# A nanobody against a Clostridium STAS domain protein

Our target was a STAS domain-containing protein from Clostridium, possibly just one domain of it. The site combined strands and loops, with aromatic and aliphatic side chains among charged ones.

The target: MFLKDGNYNEFGIEVSFNEFELYLNEISEETITLDIHGIVQTQVTFEQFCWYINEYKHSNKRTLVLEDLTESICSVFIDMKDIKHIIKGVHFYEDSYILILKHNIMYRLIVEY

The starting nanobody: DVQLVESGGGLVQPGGSLRLSCAASESISGILFMAWYRQGPGEQRELVAVIIDGRFPFYADSVKGRFTISRDNAKNMVYLLMSNLRPEDTAVYYCNRDRDGPWGQGTQVTVSS

Computed backbone of the complex, before any changes:
């Protein structure tokens, strides 16, 4: 982590995808709310969260998939090349991760304990 | 360090509007978080609004629907448009990117009849 106590940002800490991946494993099967901000603003709730990465060999495309373990009809697909920043929330954003994507899209991943 | 200078405060009647400005001495286009804080008499400084990646605003519950944060990267400016002001909005308002960074002088907003 690049941040020190003197440079600590109270809103969040930018993290790698590997650190985010560890977090996704930690919150598997928890209740997760995904806030989606783009052209439209909406929320999706996964009662039993799961995730995986699809690789499309023909196009070299990698897609992060977020969905409900009990139903696949509520799936969110994120093209991994579109992820600009991954932010671990602190203080005000605690219990969440923020994904900043290309094209003015933001996802906020909130654990409902 | 980036110097941040707040302006635009003043005396206003309840229900009135003000636009606060925050001028940065350096480019803010690469700064992920920019925020407005306020401190009322005898109170601790509190977060009012934050704008993430210059595009995604978040607001304290007390100001949601009344205040709008925005950023102009070309002008190195951050704004807080305050409308429907109330006496409890009376405070010195500060712009900052980092909780631990140096604070400017702030700009006084006074809401009274």
């Amino acid at each position: 982590m690049f941040l020190k106590d003197g440079n600590y940002n109270e809103f969040g800490i930018e993290v790698s995808f590997n650190e985010f991946e560890l977090y996704l494993n930690e919150i598997s099967e928890e209740t997760i709310t995904l806030d989606i901000h783009g052209i439209v603003q909406t929320q999706v709730t996964f009662e039993q969260f799961c995730w995986y990465i699809n690789e499309y060999k023909h196009s070299n495309k990698r897609t992060l998939v977020l969905e409900d373990l009990t139903e696949s009809i509520c799936s969110v697909f994120i093209d991994m090349k579109d992820i600009k920043h991954i932010i671990k929330g602190v203080h005000f954003y605690e219990d969440s991760y923020i994904l900043i994507l290309k094209h003015n899209i933001m996802y906020r991943l909130i654990v409902e304990y | 360090d980036v110097q941040l200078v707040e302006s635009g405060g003043g005396l206003v009647q309840p229900g009135g509007s003000l636009r606060l400005s925050c001028a940065a001495s350096e480019s803010i286009s690469g700064i992920l978080f920019m925020a407005w804080y306020r401190q009322g008499p005898g109170e601790q400084r509190e977060l009012v609004a934050v704008i993430i990646d210059g595009r995604f605003p978040f607001y304290a519950d007390s100001v949601k629907g009344r205040f709008t944060i925005s950023r102009d990267n070309a002008k190195n400016m951050v704004y807080l448009l305050m409308s429907n002001l109330r006496p409890e909005d009376t405070a010195v308002y500060y712009c900052n990117r980092d909780r631990d960074g140096p604070w400017g002088q702030g700009t006084q907003v006074t809401v009274s009849s």

Every structure and binding effect here was computed, and none was measured. Numbering ran sequentially along each chain, without an antibody scheme. Mutations were always in the nanobody, and their contact partners in the target. Each mutant was built on the best design so far, the baseline.

## CDR2 and the target's strands

We began with Ile52→Glu, Phe58→Met and Asp98→Thr. In CDR2, Ile52 had rested on target Ile100 and Phe58 on Tyr93, while CDR3's Asp98 grazed Asn7, Tyr8 and Asn9. Predicted affinity was lower than the baseline's. No reliable pose emerged, but a charge beside hydrophobic Ile100 was plausibly unwelcome.

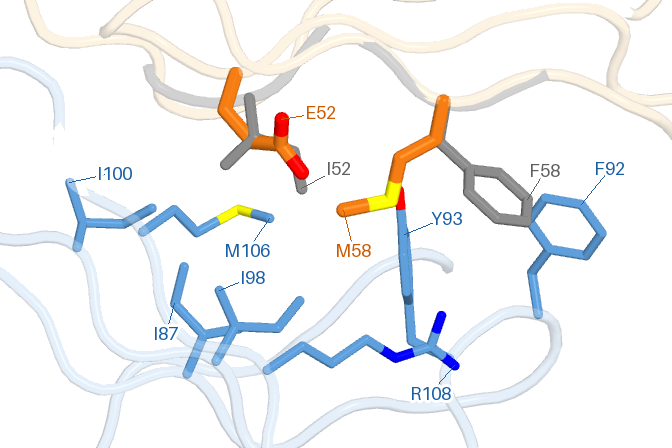
Ile52→Glu and Phe58→Met overlaid on the earlier pose near target Tyr93 and Ile100, with old side chains gray, new ones orange and target residues blue. These views use one predicted model apiece and draw its polar contacts as dashes; the description keeps to bonds found in a majority of the models.

Next came Arg55→Ala and Asp100→Asn. Arg55 had hydrogen-bonded to target Asn104 but sat near positive Lys84; Asp100 brushed Tyr8. This mutant likely won on binding and became the baseline. The pose shifted, with Ala55 meeting target His37, Ile52 reaching Ile98 and Asn100 finding no steady partner. Relief of charge repulsion may have helped.

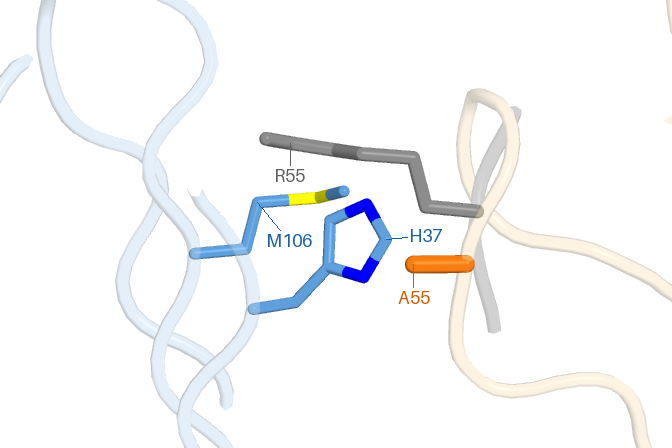
Arg55→Ala near target His37 and Met106, with the old binder overlaid on the new pose.

## The aromatic patch

Leu32→Thr, Phe58→Asn and Tyr59→Lys followed. CDR1's Leu32 had lain against target Ile87 and Ile100, and Phe58 against Phe92, which Tyr59 skimmed. In the model, the trio appeared to compromise binding. Thr32 touched Leu3 instead, and Asn58 hydrogen-bonded to Phe92's backbone, perhaps too little return for the lost hydrophobic surface.

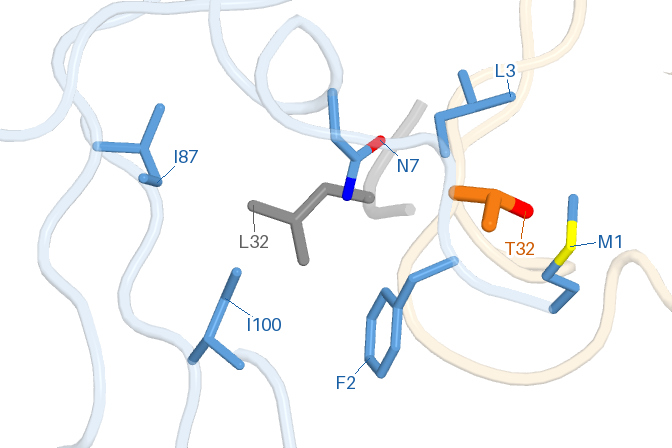
Leu32→Thr near target Leu3, Ile87 and Ile100.

Phe33→Val and Phe56→His changed two rings. Phe33 had covered target Phe11, Gly12 and Tyr93; Phe56 spanned Asp35, His37 and Met106 through Arg108. Computed affinity was far lower, with no trustworthy pose. Smaller or more polar side chains probably filled these surfaces poorly.

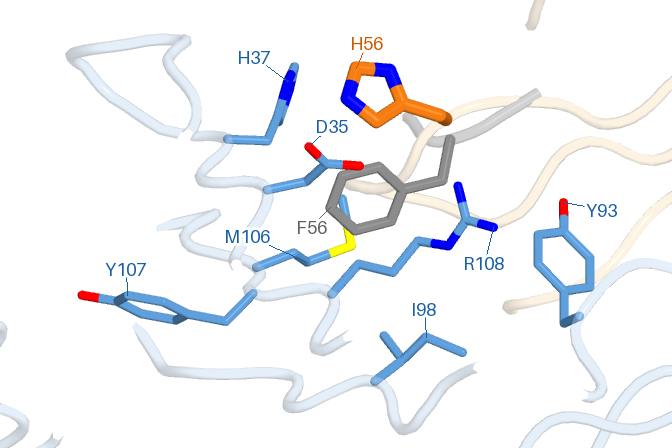
Phe56→His overlaid on the earlier pose near target His37, Met106 and Arg108.

Phe58→Val and Tyr59→Ile replaced the residues that respectively pressed on and skimmed target Phe92. Against the baseline, the pair was predicted to win, and it was carried forward. Val58 touched both Phe92 and Tyr93, and binder Ala60 reached Phe92, while Ile59 stayed peripheral. A compact hydrophobic residue may have let this stretch settle closer.

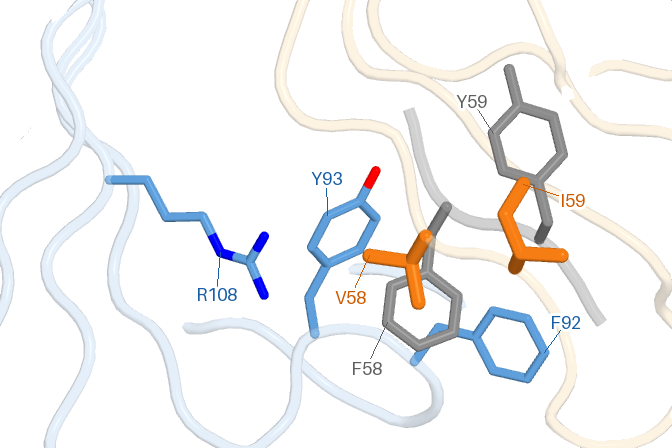
Phe58→Val and Tyr59→Ile beside target Phe92 and Tyr93.

The next mutant combined Gly30→Tyr, Phe33→Tyr and Gly54→Asp. Phe33 had nestled among target Leu3, Asn9, Phe11, Gly12 and Tyr93; Gly30 grazed Met1 and Phe2, and Gly54 grazed His37. Modelled binding appeared to suffer badly. Without a dependable pose, crowding by either tyrosine remained only a guess.

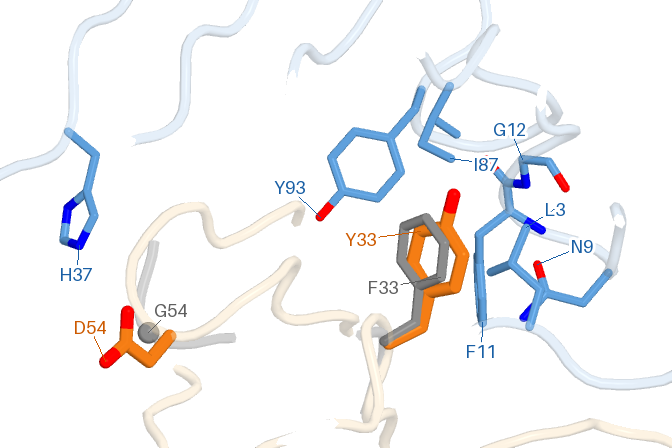
Phe33→Tyr and Gly54→Asp overlaid on the earlier pose near target Phe11, His37 and Tyr93.

Then came Leu32→Tyr, Phe33→Lys and Gly101→Arg. Leu32 had touched target Phe2 and Leu3, Phe33 occupied the same niche, and Gly101's backbone hydrogen-bonded to Lys4. Predicted affinity fell far below the baseline's. The binder could not be placed reliably, though burying lysine among aromatic rings would probably have been costly.

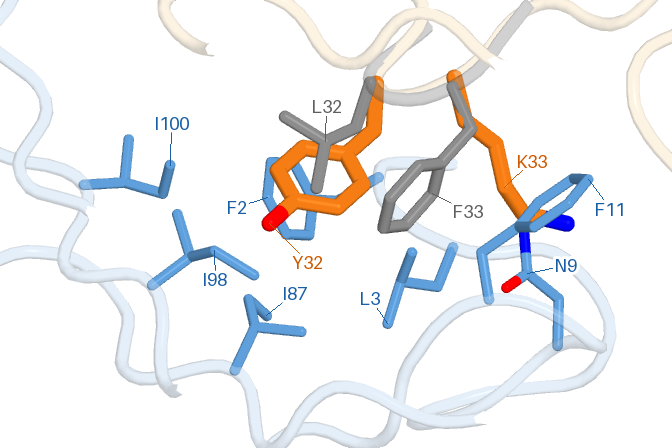
Phe33→Lys and Leu32→Tyr overlaid on the earlier pose near target Phe2, Leu3 and Phe11.

## The hydrophobic strands and N-terminal loop

Ser29→Ala, Ile52→Phe and Gly54→Glu came together. Ile52 had contacted target Tyr93, Ile98 and Met106, whereas Ser29 had no steady partner and Gly54 only brushed His37. This mutant likely won on binding and took over as baseline. Phe52 kept those contacts, adding Ile100 and a hydrogen bond from its backbone to Tyr93. The ring plausibly covered the hydrophobic strands better, although it was never tested alone.

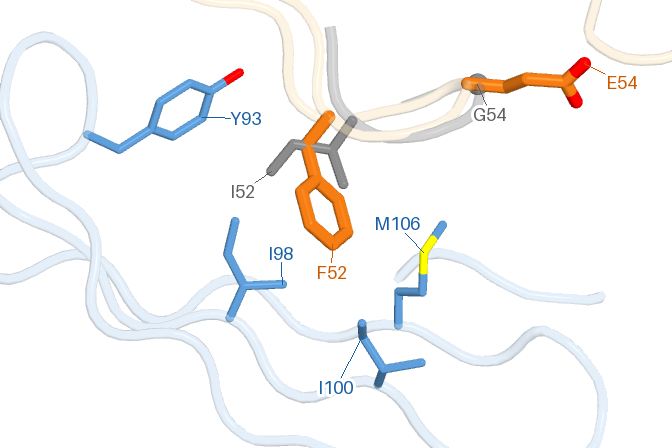
Ile52→Phe and Gly54→Glu with target Tyr93, Ile98, Ile100 and Met106.

We turned to Leu32→Ile, Arg99→Ser and Gly101→Ser. Leu32 had touched target Phe2, Leu3, Ile87 and Ile100, Arg99 formed a salt bridge with Glu10, and Gly101 by then lacked a steady contact. The mutations appeared to boost predicted binding and were kept. Ile32 lay against Met1 and Leu3, Ser99 hydrogen-bonded to Glu10 and Ser101 to Lys4, and binder Asp98 gained a salt bridge to Lys4. This polar network may have outweighed the lost arginine bridge.

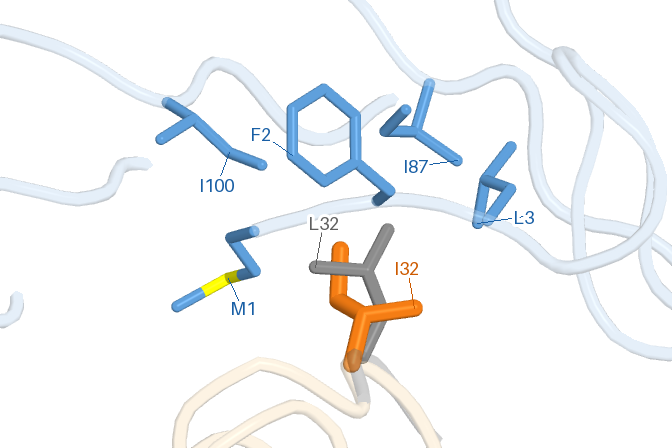
Leu32→Ile near target Met1, Phe2 and Leu3.

Phe52→Leu and Ala55→Gly were next. Phe52 had spread across target Ile87, Tyr93, Ile98, Ile100 and Met106, and Ala55 leaned on His37. Computed affinity was far lower. Leu52 retained only Ile98 and Ile100, and Gly55 scarcely reached His37, suggesting an underfilled interface.

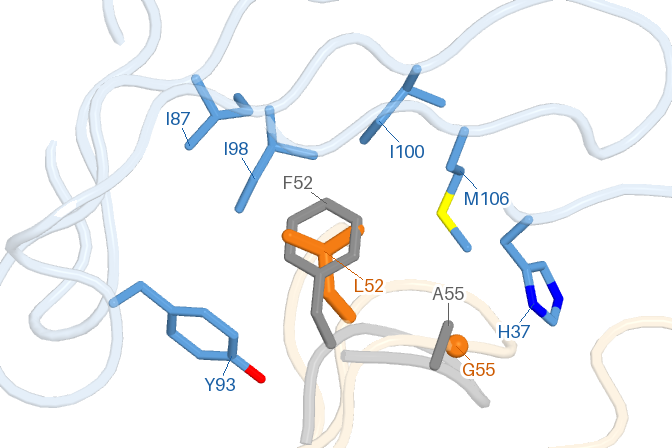
Phe52→Leu and Ala55→Gly near target His37, Ile98 and Ile100.

## CDR3 and the neighbouring core

Ala35→Ile was paired with Asp98→Tyr. Ala35 had sat against target Phe11, while Asp98 bridged to Lys4 and hydrogen-bonded to Asn9, despite nearby Glu10. Against the baseline, the pair likely lost heavily on binding. No convincing pose remained; added bulk or the missing charge could have been responsible.

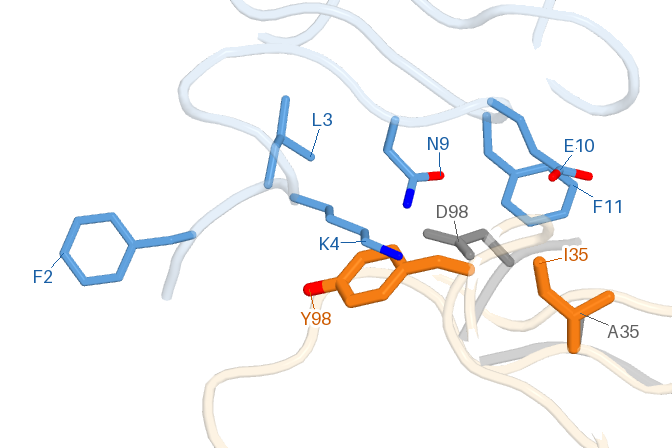
Asp98→Tyr and Ala35→Ile overlaid on the earlier pose near target Lys4, Asn9 and Phe11.

Phe33→Met, Glu54→Asp and Asp98→Gln altered the ring on target Phe11, a glancing contact with His37 and the bridge to Lys4. The computation suggested severely compromised binding and gave no reliable pose. Flexible methionine perhaps could not replace a flat ring, nor neutral glutamine a charge.

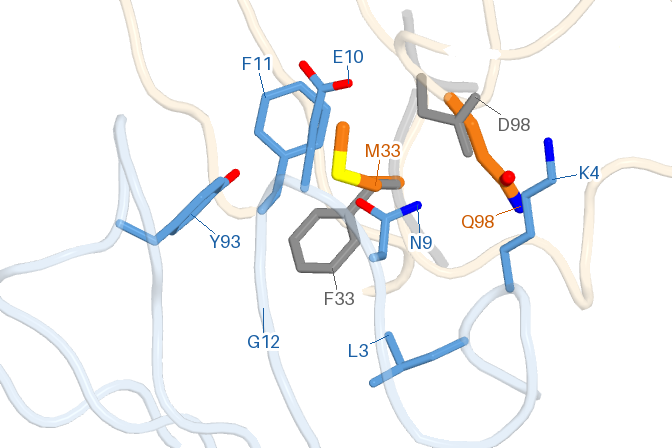
Phe33→Met and Asp98→Gln overlaid on the earlier pose near target Lys4, Phe11 and Tyr93.

Another mutant carried Phe52→Val, Pro57→Leu and Asp98→Gly. Phe52 had covered the hydrophobic strands, Pro57 grazed target Tyr93 and Arg108, and Asp98 held Lys4. Predicted affinity dropped sharply. In a shifted pose, Val52 missed Ile87 and Ile98, Leu57 had no steady partner and Gly98 made no bridge. Lost packing and charge pairing may both have mattered.

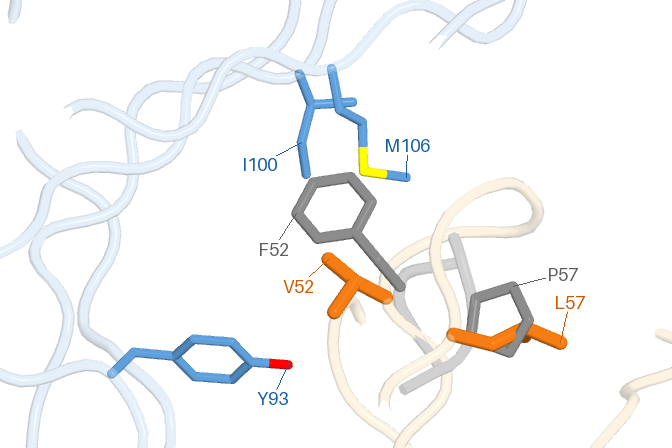
Phe52→Val and Pro57→Leu near target Tyr93, Ile100 and Met106, with the old binder overlaid on the new pose.

## Around target Phe92 and Tyr93

Ala29→Ser and Val58→Phe restored two starting residues. Ala29 had brushed target Met1, and Val58 rested on Phe92 and Tyr93. This mutant likely lost to the baseline on binding. Phe58 touched both rings, but binder Val50 and Ala60 lost Phe92, and Phe52 stopped packing against Tyr93. The larger side chain may have held its neighbours away.

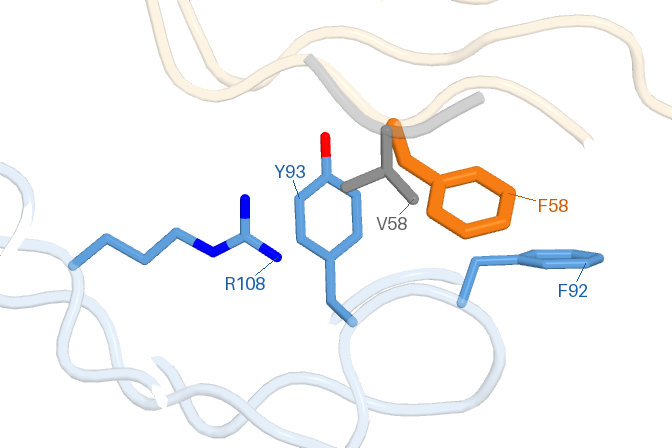
Val58→Phe beside target Phe92, Tyr93 and Arg108.

Val50→His, Ile59→Asp and Asp98→Glu followed. Val50 had fitted among target Phe11, Phe92 and Tyr93, Ile59 skimmed Phe92, and Asp98 paired with Lys4. Modelled binding appeared greatly weakened. The pose moved; His50 still met those rings, but Asp59 lost touch and Glu98 made no bridge. Polarity at 50 or extra length at 98 might have disturbed the fit.

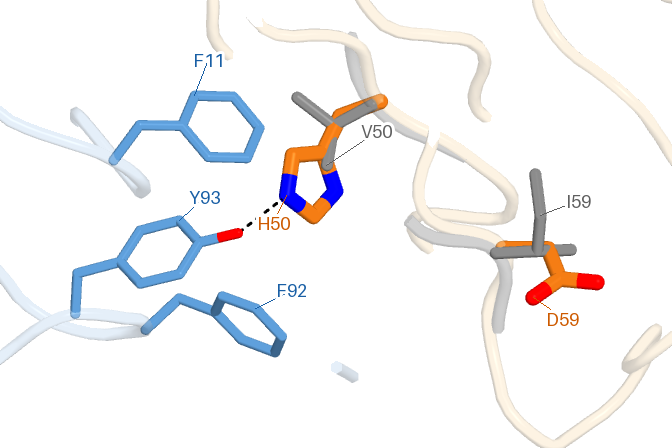
Val50→His and Ile59→Asp near target Phe11, Phe92 and Tyr93, with the old binder overlaid on the new pose.

Val50→Gly and Ile59→Leu changed the same valine among the target's rings and the same light contact with Phe92. Expected affinity was far lower. Gly50 only grazed Tyr93, Leu59 remained marginal, and binder Phe33 lost target Leu3, Asn9 and Gly12. Removing the valine probably left a gap that unsettled nearby packing.

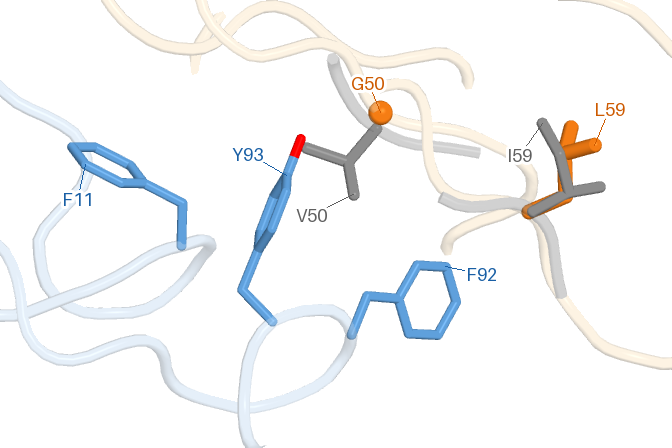
Val50→Gly and Ile59→Leu near target Phe11, Phe92 and Tyr93.

Next were Gly30→Ala, Val58→Arg and Ser101→Arg. Gly30 had shared a backbone hydrogen bond with target Phe2, Val58 lay on Phe92 and Tyr93, and Ser101 hydrogen-bonded to Lys4. The mutant was predicted to lose by a wide margin. Arg58 bridged to Asp95 and Arg101 to Asp5, but Arg58 also approached the target's positive Arg108, and the bonds to Phe2 and Lys4 disappeared. Those costs apparently exceeded the gains.

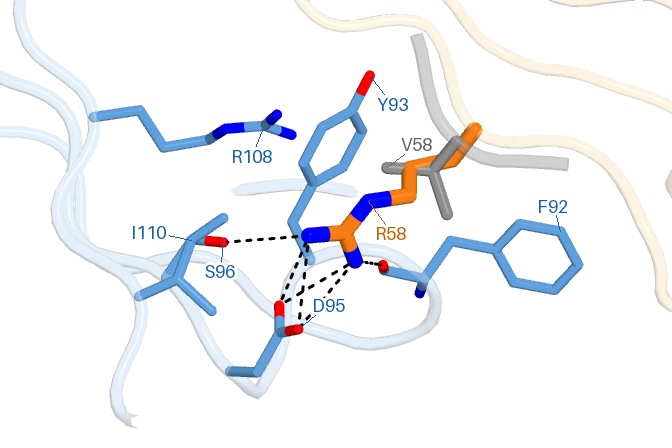
Val58→Arg near target Phe92, Asp95 and Arg108.

Ala55→Gly and Val58→Phe changed the contact with target His37 and that with Phe92 and Tyr93. Computed binding appeared badly compromised. With no credible pose, contacts could not explain the result, though each mutation had already featured in a losing mutant.

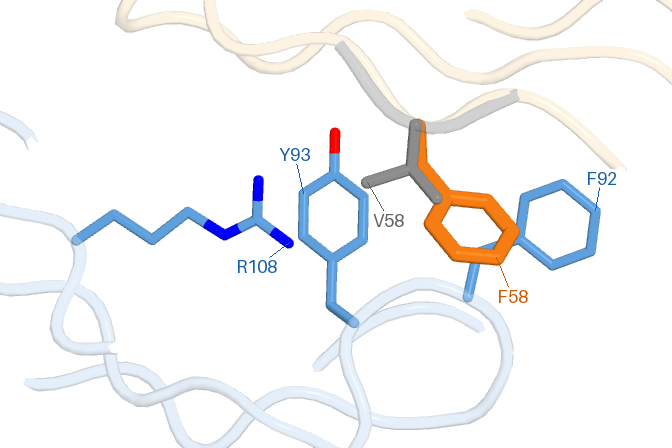
Val58→Phe overlaid on the earlier pose near target Phe92 and Tyr93.

## The whole interface

The best design was the baseline established by Leu32→Ile, Arg99→Ser and Gly101→Ser. It also carried Ser29→Ala, Ile52→Phe, Gly54→Glu, Arg55→Ala, Phe58→Val, Tyr59→Ile and Asp100→Asn. It was predicted to bind far better than the start, with a confidently modelled interface.

Its sequence: DVQLVESGGGLVQPGGSLRLSCAASESIAGIIFMAWYRQGPGEQRELVAVIFDEAFPVIADSVKGRFTISRDNAKNMVYLLMSNLRPEDTAVYYCNRDSNSPWGQGTQVTVSS

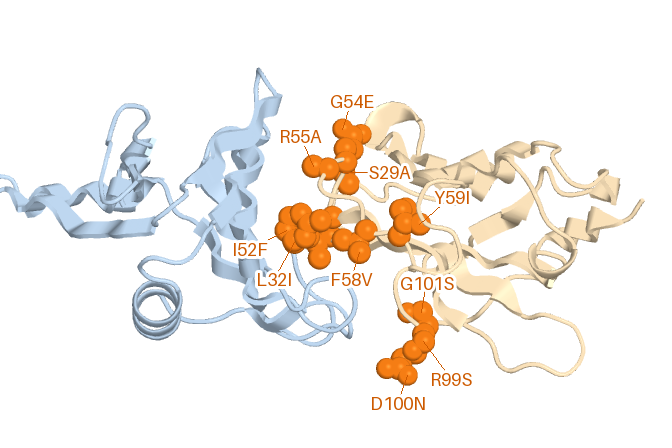
The final complex, with the target pale blue, the binder pale orange and side chains differing from the start as orange spheres.

So what did this target want? Mutations always came in groups, so each preference was an inference. The predictions favored a hydrophobic core of binder phenylalanines: Phe33 against target Phe11 and Tyr93, Phe52 across the strand isoleucines, and Phe56 over His37 and Met106. Around them they favored compact nonpolar side chains, namely Ala35, Val50, Ala55 and Val58. At the rim, binder Gly30 and Ile32 met the target's N-terminus, while short, polar Asp98, Ser99 and Ser101 engaged Lys4, Asn9 and Glu10.

The predictions went against mutants that replaced those phenylalanines or Asp98, stripped position 50 or 55 to glycine, or put bulk or polarity at 58, even when new salt bridges formed.